# Mutations in a minibinder against a Streptomyces DUF6415 protein

## Sequences and site

Target, a DUF6415 family natural product biosynthesis protein: MTTTVAKLRADAEVLALVETALSWDLHSADLPAVEDALSMAQKFTGYGRAVVDELRTQCLNIVADSDVAARATATLGEASRRLYLRPLVGSASPRSAAQRAQNLARLVQSLLRAVEQVNEARALITRSQQGAHTTSKGTS

Starting binder, 76 residues: MRKELIKLRLEGFDIMAKAVNEGVGNPEVMELYSEYLLLLEELAEGKNLKKQIKKVKKAIKKNKKKIKKIKKKIKQ

The site was rich in arginine and comprised two helical stretches of the target, Ala70 to Arg82 and Arg95 to Arg106, with a loop bearing Leu85, Arg86 and Leu88 between them. Binder helix 1 lay along the first stretch and reached the loop, while helix 2 mainly faced the second.

All structures and effects reported here came from a model's assessment of the interface, not from experiments. Each mutant was compared with its parent, the best design up to that point.

## Around the target loop

In N21D+S34N, binder Asn21 had packed against target Leu85 and Arg86 and hydrogen-bonded to the Arg86 backbone, while Ser34 had bonded to target Gln99 and Asn103. The mutant came out behind in the prediction. Asp21 kept part of its hold on Arg86, but Asn34 only grazed its partners, perhaps being too long for serine's bonding geometry.

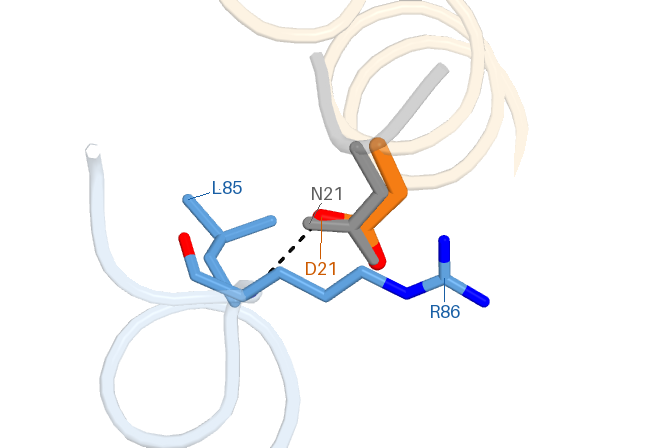
N21D beside target Leu85 and Arg86, with the old side chain gray, the new one orange and target residues blue. In every panel, a dashed line is a polar contact in that particular model; the description keeps to bonds found in a majority of the models.

D14G+V24L removed a salt bridge to target Arg81 and enlarged a valine resting on target Arg86 and Leu88. It fell far behind, and the model could not place it reliably. Glycine offers no charge and tends to destabilize helices, although crowding by leucine was also possible.

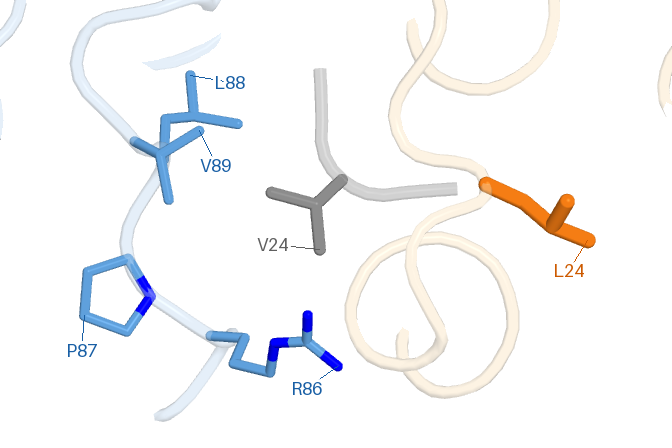
V24L, overlaid on the parent's pose, near target Arg86, Pro87, Leu88 and Val89.

R2I+P27D replaced an arginine with no stable target contact and a proline that brushed target Ser96. This mutant came out ahead and became the parent. Asp27 hydrogen-bonded to target Ser93 and Ser96, Ile2 grazed target Ala70, and binder Ile6 gained packing on that alanine. Either end of the interface could have supplied the gain.

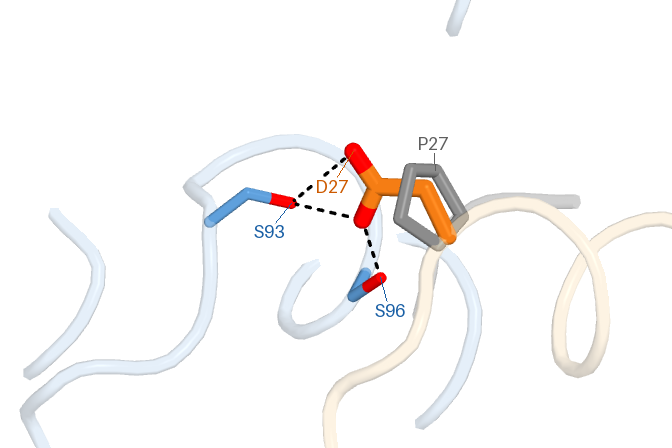
P27D with target Ser93 and Ser96.

## The packing faces of helices 1 and 2

M30F+E41N changed binder Met30, which lay against target Gln99 and Arg100, and Glu41, which just reached target Arg106. The prediction put it far behind. Phe30 packed only on Arg100, Asn41 made glancing contacts, and binder Val24 and Asp27 lost contacts of their own. A rigid ring may have fitted less well than flexible methionine.

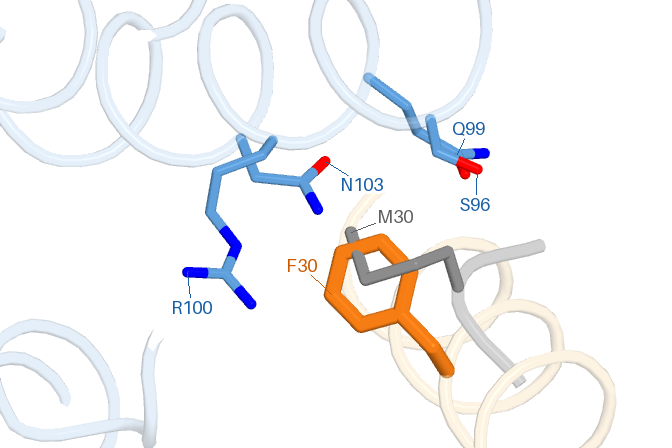
M30F among target Ser96, Gln99, Arg100 and Asn103.

A17V+L37F enlarged an alanine lightly touching target Arg81 and Leu85, and a leucine packed on target Arg82 and Asn103. It too came out far behind. Val17 now packed on both its neighbors, while Phe37 exchanged Asn103 for Arg106 and binder Glu31 lost its bond to target Gln99. The added bulk may have disturbed the seating of the helices.

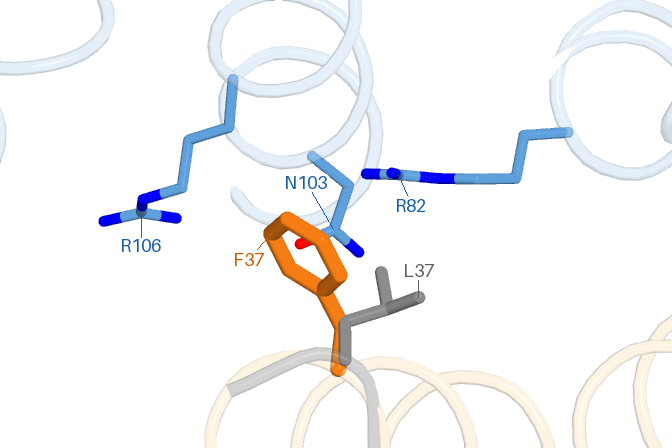
L37F with target Arg82, Asn103 and Arg106.

V20A+M30F shortened the valine covering target Leu85 and again replaced the methionine on Gln99 and Arg100. The mutant trailed by a wide margin. Ala20 scarcely reached Leu85, and Phe30 met target Leu88 and Arg100 while binder Val24 lost Leu88. Both M30F mutants had thus fared poorly, though each carried a second mutation.

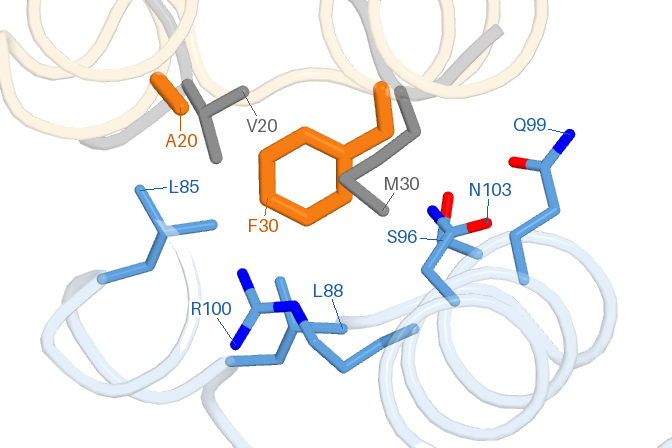
V20A+M30F near target Leu85, Leu88, Gln99 and Arg100.

In L10V+V20I, binder Leu10 had spanned target Gly77, Glu78 and Arg81, and Val20 had rested on Leu85. The result was behind the parent. Ile20 still packed on Leu85, but Val10 retained only Arg81, and several nearby contacts disappeared. Leucine's reach probably mattered over a glycine, which has no side chain to fill the gap.

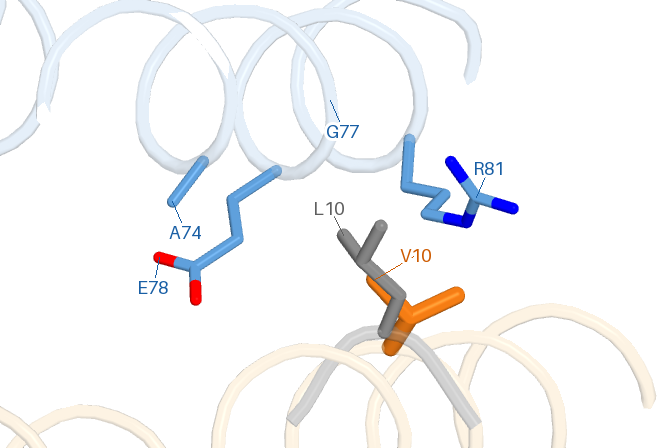
L10V facing target Ala74, Gly77, Glu78 and Arg81.

I6V+D14N trimmed the isoleucine on target Ala70 and Ala74 and neutralized the aspartate paired with Arg81. It came out far behind. Val6 kept only Ala74, Asn14 made a hydrogen bond in place of the salt bridge, and binder Leu10 and Val24 lost packing. Both Asp14 replacements had now accompanied large setbacks, suggesting a role for its charge.

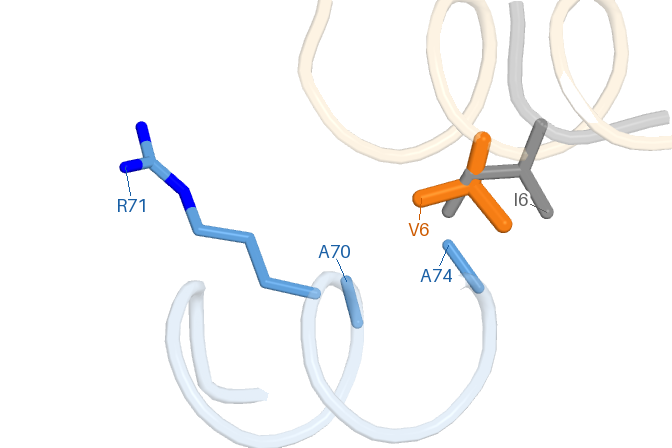
I6V beside target Ala70, Arg71 and Ala74.

N21A+L37V reduced both the asparagine bonded to the target Arg86 backbone and the leucine on Arg82 and Asn103. The prediction left it well behind, in a shifted pose. Ala21 had no lasting contact, Val37 held only Arg82, and binder Val24 left the target loop. Losing a polar anchor together with packing plausibly let the binder slide.

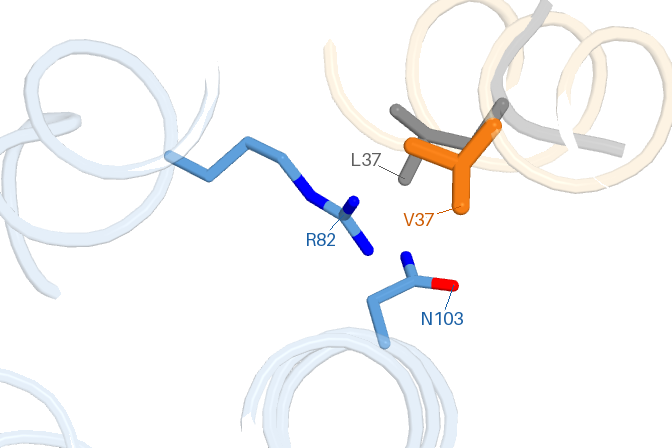
L37V with target Arg82 and Asn103.

## Binder loops and the arginine-rich surface

G23Y+K47P altered two binder loop residues, neither in stable contact with the target. The mutant came out ahead, and both mutations were carried forward. Tyr23 and Pro47 made no stable contacts either, so the interface offered no explanation. Stiffer loops were one possibility, since losing glycine and gaining proline both restrict a backbone.

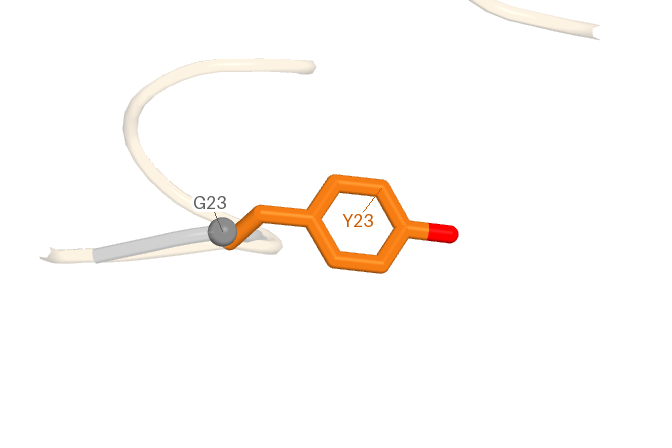
G23Y, with no target residue close enough to be drawn.

L10A+L37F cut back the leucine over target Gly77, Glu78 and Arg81 and enlarged the one on Arg82 and Asn103. A large drop put it behind the new parent. Ala10 barely reached Arg81, Phe37 again traded Asn103 for Arg106, and the bond from binder Glu31 to Gln99 was again lost. New packing by binder Arg9, Met30 and Tyr33 apparently did not compensate.

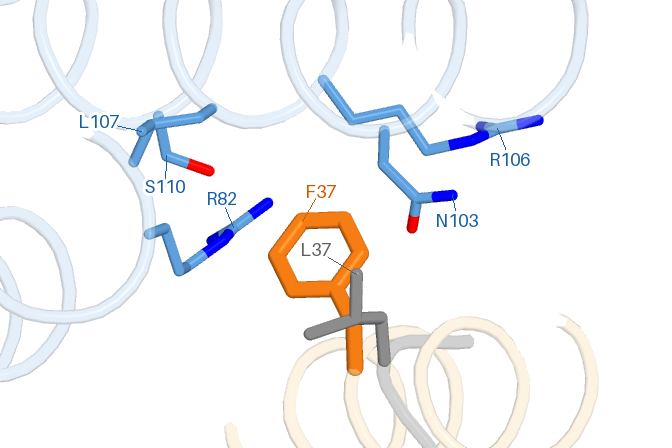
L37F near target Arg82, Asn103, Arg106, Leu107 and Ser110.

N26H+N63T changed a loop asparagine that skimmed target Ser96 and a helix 3 asparagine with no stable target contact. It came out behind. His26 still skimmed Ser96, Thr63 made no stable contact, and binder Gly25 gained a backbone bond to Ser96. These contacts did not account for the decline.

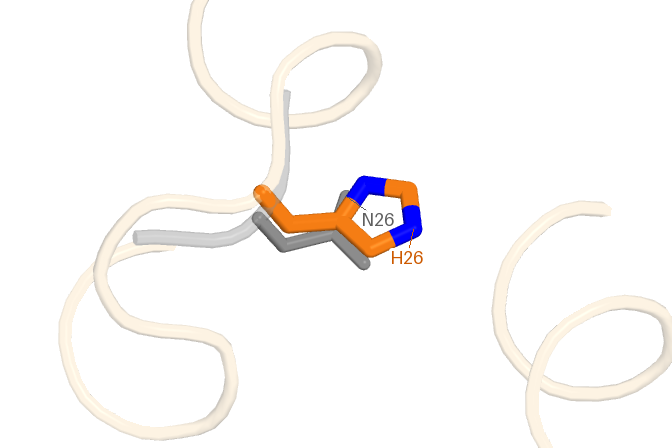
N26H, with no target residue near enough to be shown.

In S34V+L38F, binder Ser34 had hydrogen-bonded to target Asn103, and Leu38 had lain on target Arg106. The prediction placed the mutant behind. Phe38 kept Arg106, but Val34, lacking a hydroxyl, packed on Gln99 instead, and binder Met30 and Glu31 each lost a contact. As with S34N, a larger residue seemed ill suited to this polar patch.

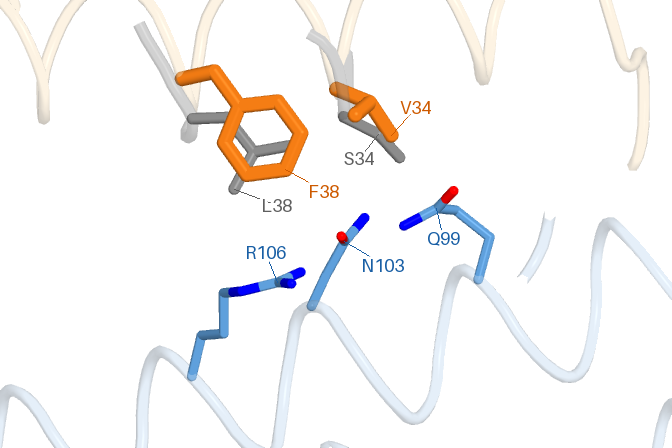
S34V+L38F against target Gln99, Asn103 and Arg106.

## Polar contacts and interface edges

N21D+E45K revisited the asparagine on target Leu85 and Arg86 and reversed a charge that had no stable target contact. It came out about level, and the parent was retained. Asp21 preserved all of asparagine's contacts, as its similar shape would allow. This suggested that S34N explained the earlier N21D+S34N setback, although the parents differed.

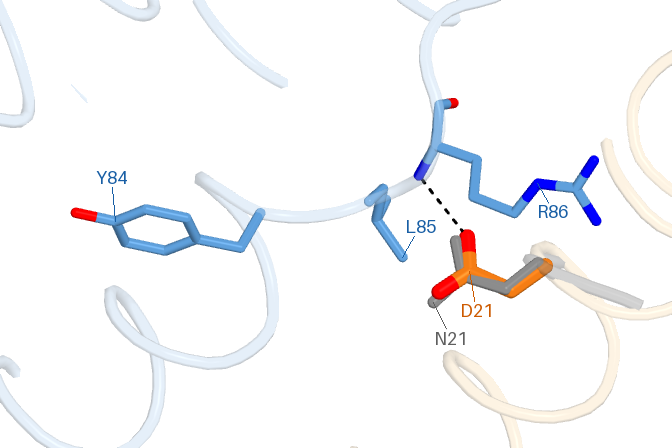
N21D beside target Tyr84, Leu85 and Arg86.

N21K+E31S replaced the same asparagine and the glutamate that formed a salt bridge with target Arg95 and a hydrogen bond with Gln99. The mutant fell far behind, with no dependable binding pose. Adding a positive charge beside Arg86 and removing a negative one beside Arg95 both probably clashed with this basic surface.

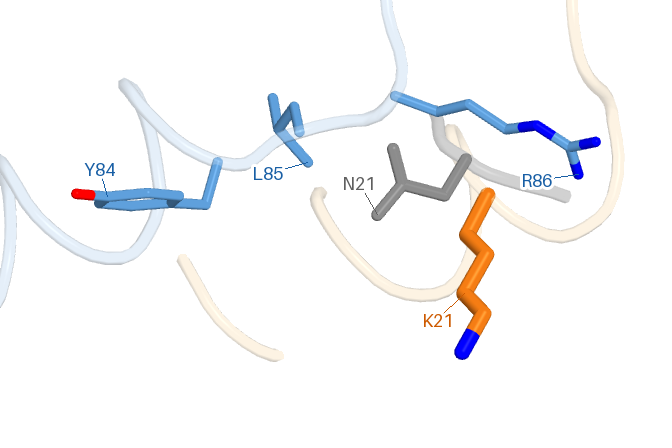
N21K near target Tyr84, Leu85 and Arg86.

K3N+I6E changed a lysine without stable target contacts and the isoleucine on target Ala70 and Ala74. It finished behind in the prediction. Asn3 remained unengaged, and Glu6 packed only on Ala74. A carboxylate was likely a poor match for two alanine methyl groups.

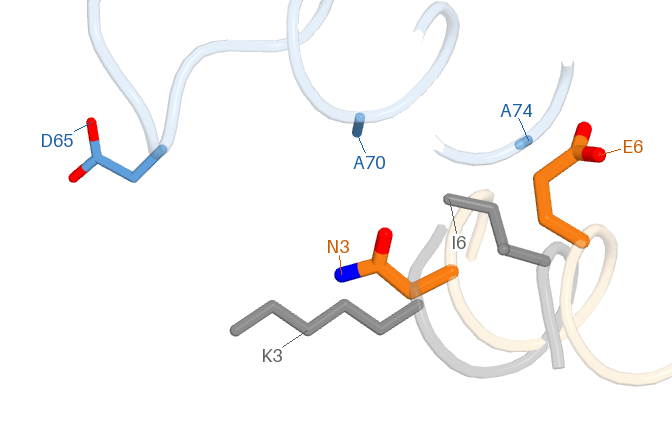
K3N+I6E near target Asp65, Ala70 and Ala74.

D27P+G46S restored proline in place of the aspartate bonded to target Ser93 and Ser96, and changed a loop glycine with no stable target contact. The mutant came out roughly even and was not adopted. Pro27 only brushed Ser96, Ser46 stayed uninvolved, binder Ser34 gained Gln99, and Leu10 lost Arg81. The Asp27 bonds therefore looked dispensable in this background.

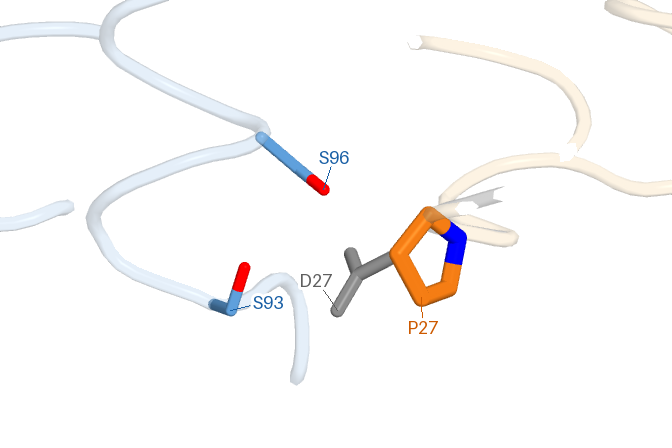
D27P with target Ser93 and Ser96.

I6L+R9A altered the isoleucine on target Ala70 and Ala74, along with an arginine that had paired with target Glu78 in the starting design but had no stable contact in the parent. It came out far behind. Leu6 kept only Ala74, like valine and glutamate before it, and Ala9 was unengaged. Isoleucine's shape may have mattered, though an electrostatic role for Arg9 could not be excluded.

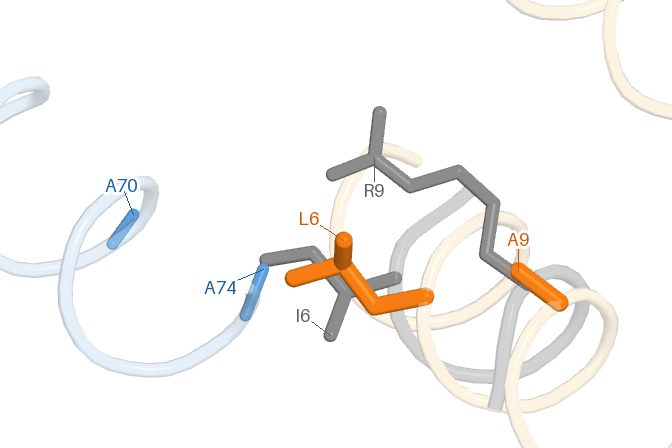
I6L+R9A near target Ala70 and Ala74.

Y33L+L38K replaced the tyrosine on target Leu85 and the leucine on target Arg106. The prediction put it far behind and gave no trustworthy pose. Leucine may have covered Leu85 less well than the ring, and lysine would have faced a like charge.

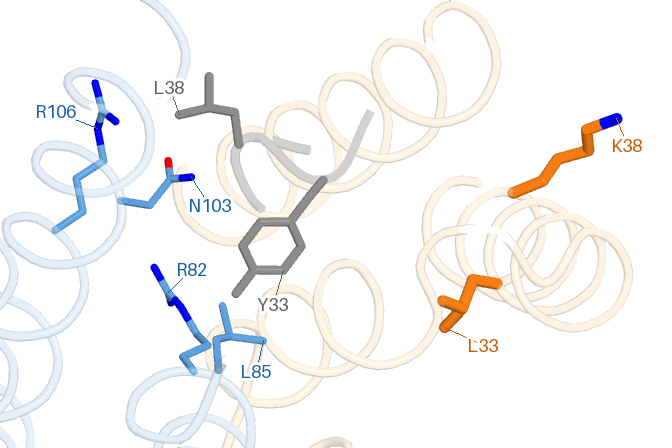
Y33L+L38K, overlaid on the parent's pose, with target Arg82, Leu85, Asn103 and Arg106.

## The resulting design

The best design carried R2I+G23Y+P27D+K47P. It came out far ahead of the starting binder in the prediction, with a confidently modelled interface.

Final sequence: MIKELIKLRLEGFDIMAKAVNEYVGNDEVMELYSEYLLLLEELAEGPNLKKQIKKVKKAIKKNKKKIKKIKKKIKQ

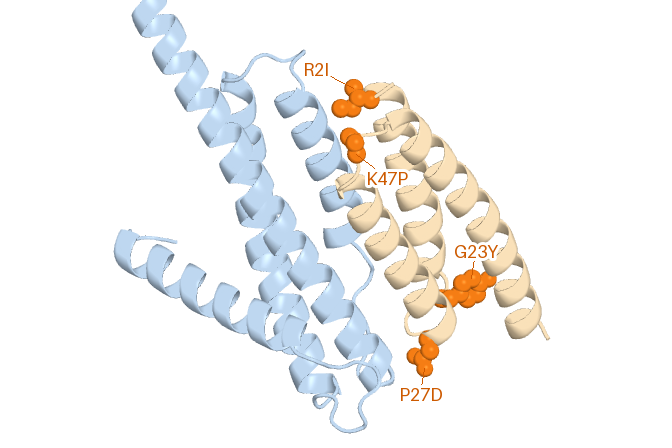
The final complex, with the target pale blue, the binder pale orange and side chains that differ from the start as orange spheres.

## What the target wants

Because mutations came in pairs, preferences at single positions remained inferences. The predictions favored closely fitted hydrophobic residues on the binder: Ile6 over target Ala70 and Ala74, Leu10 over Gly77, Val20 and Tyr33 on Leu85, and Val24 on Arg86 and Leu88. Binder Met30, Leu37 and Leu38 covered the Arg100, Arg82 and Arg106 region, where long arginine side chains offer nonpolar surface. Binder Phe13 packed on target Glu78, Arg81 and Arg82 but was never varied.

Among polar binder residues, the predictions favored acidic Asp14 and Glu31 opposite target Arg81 and Arg95, asparagine or aspartate at position 21 for the Arg86 backbone, and a small hydroxyl at position 34 for Asn103. They disfavored mutants that shortened the packing residues, put phenylalanine at 30 or 37, removed either salt bridge, or placed lysine beside the target's arginines. The gains came from changes at the interface edges and in the binder's loops, with the central residues left intact.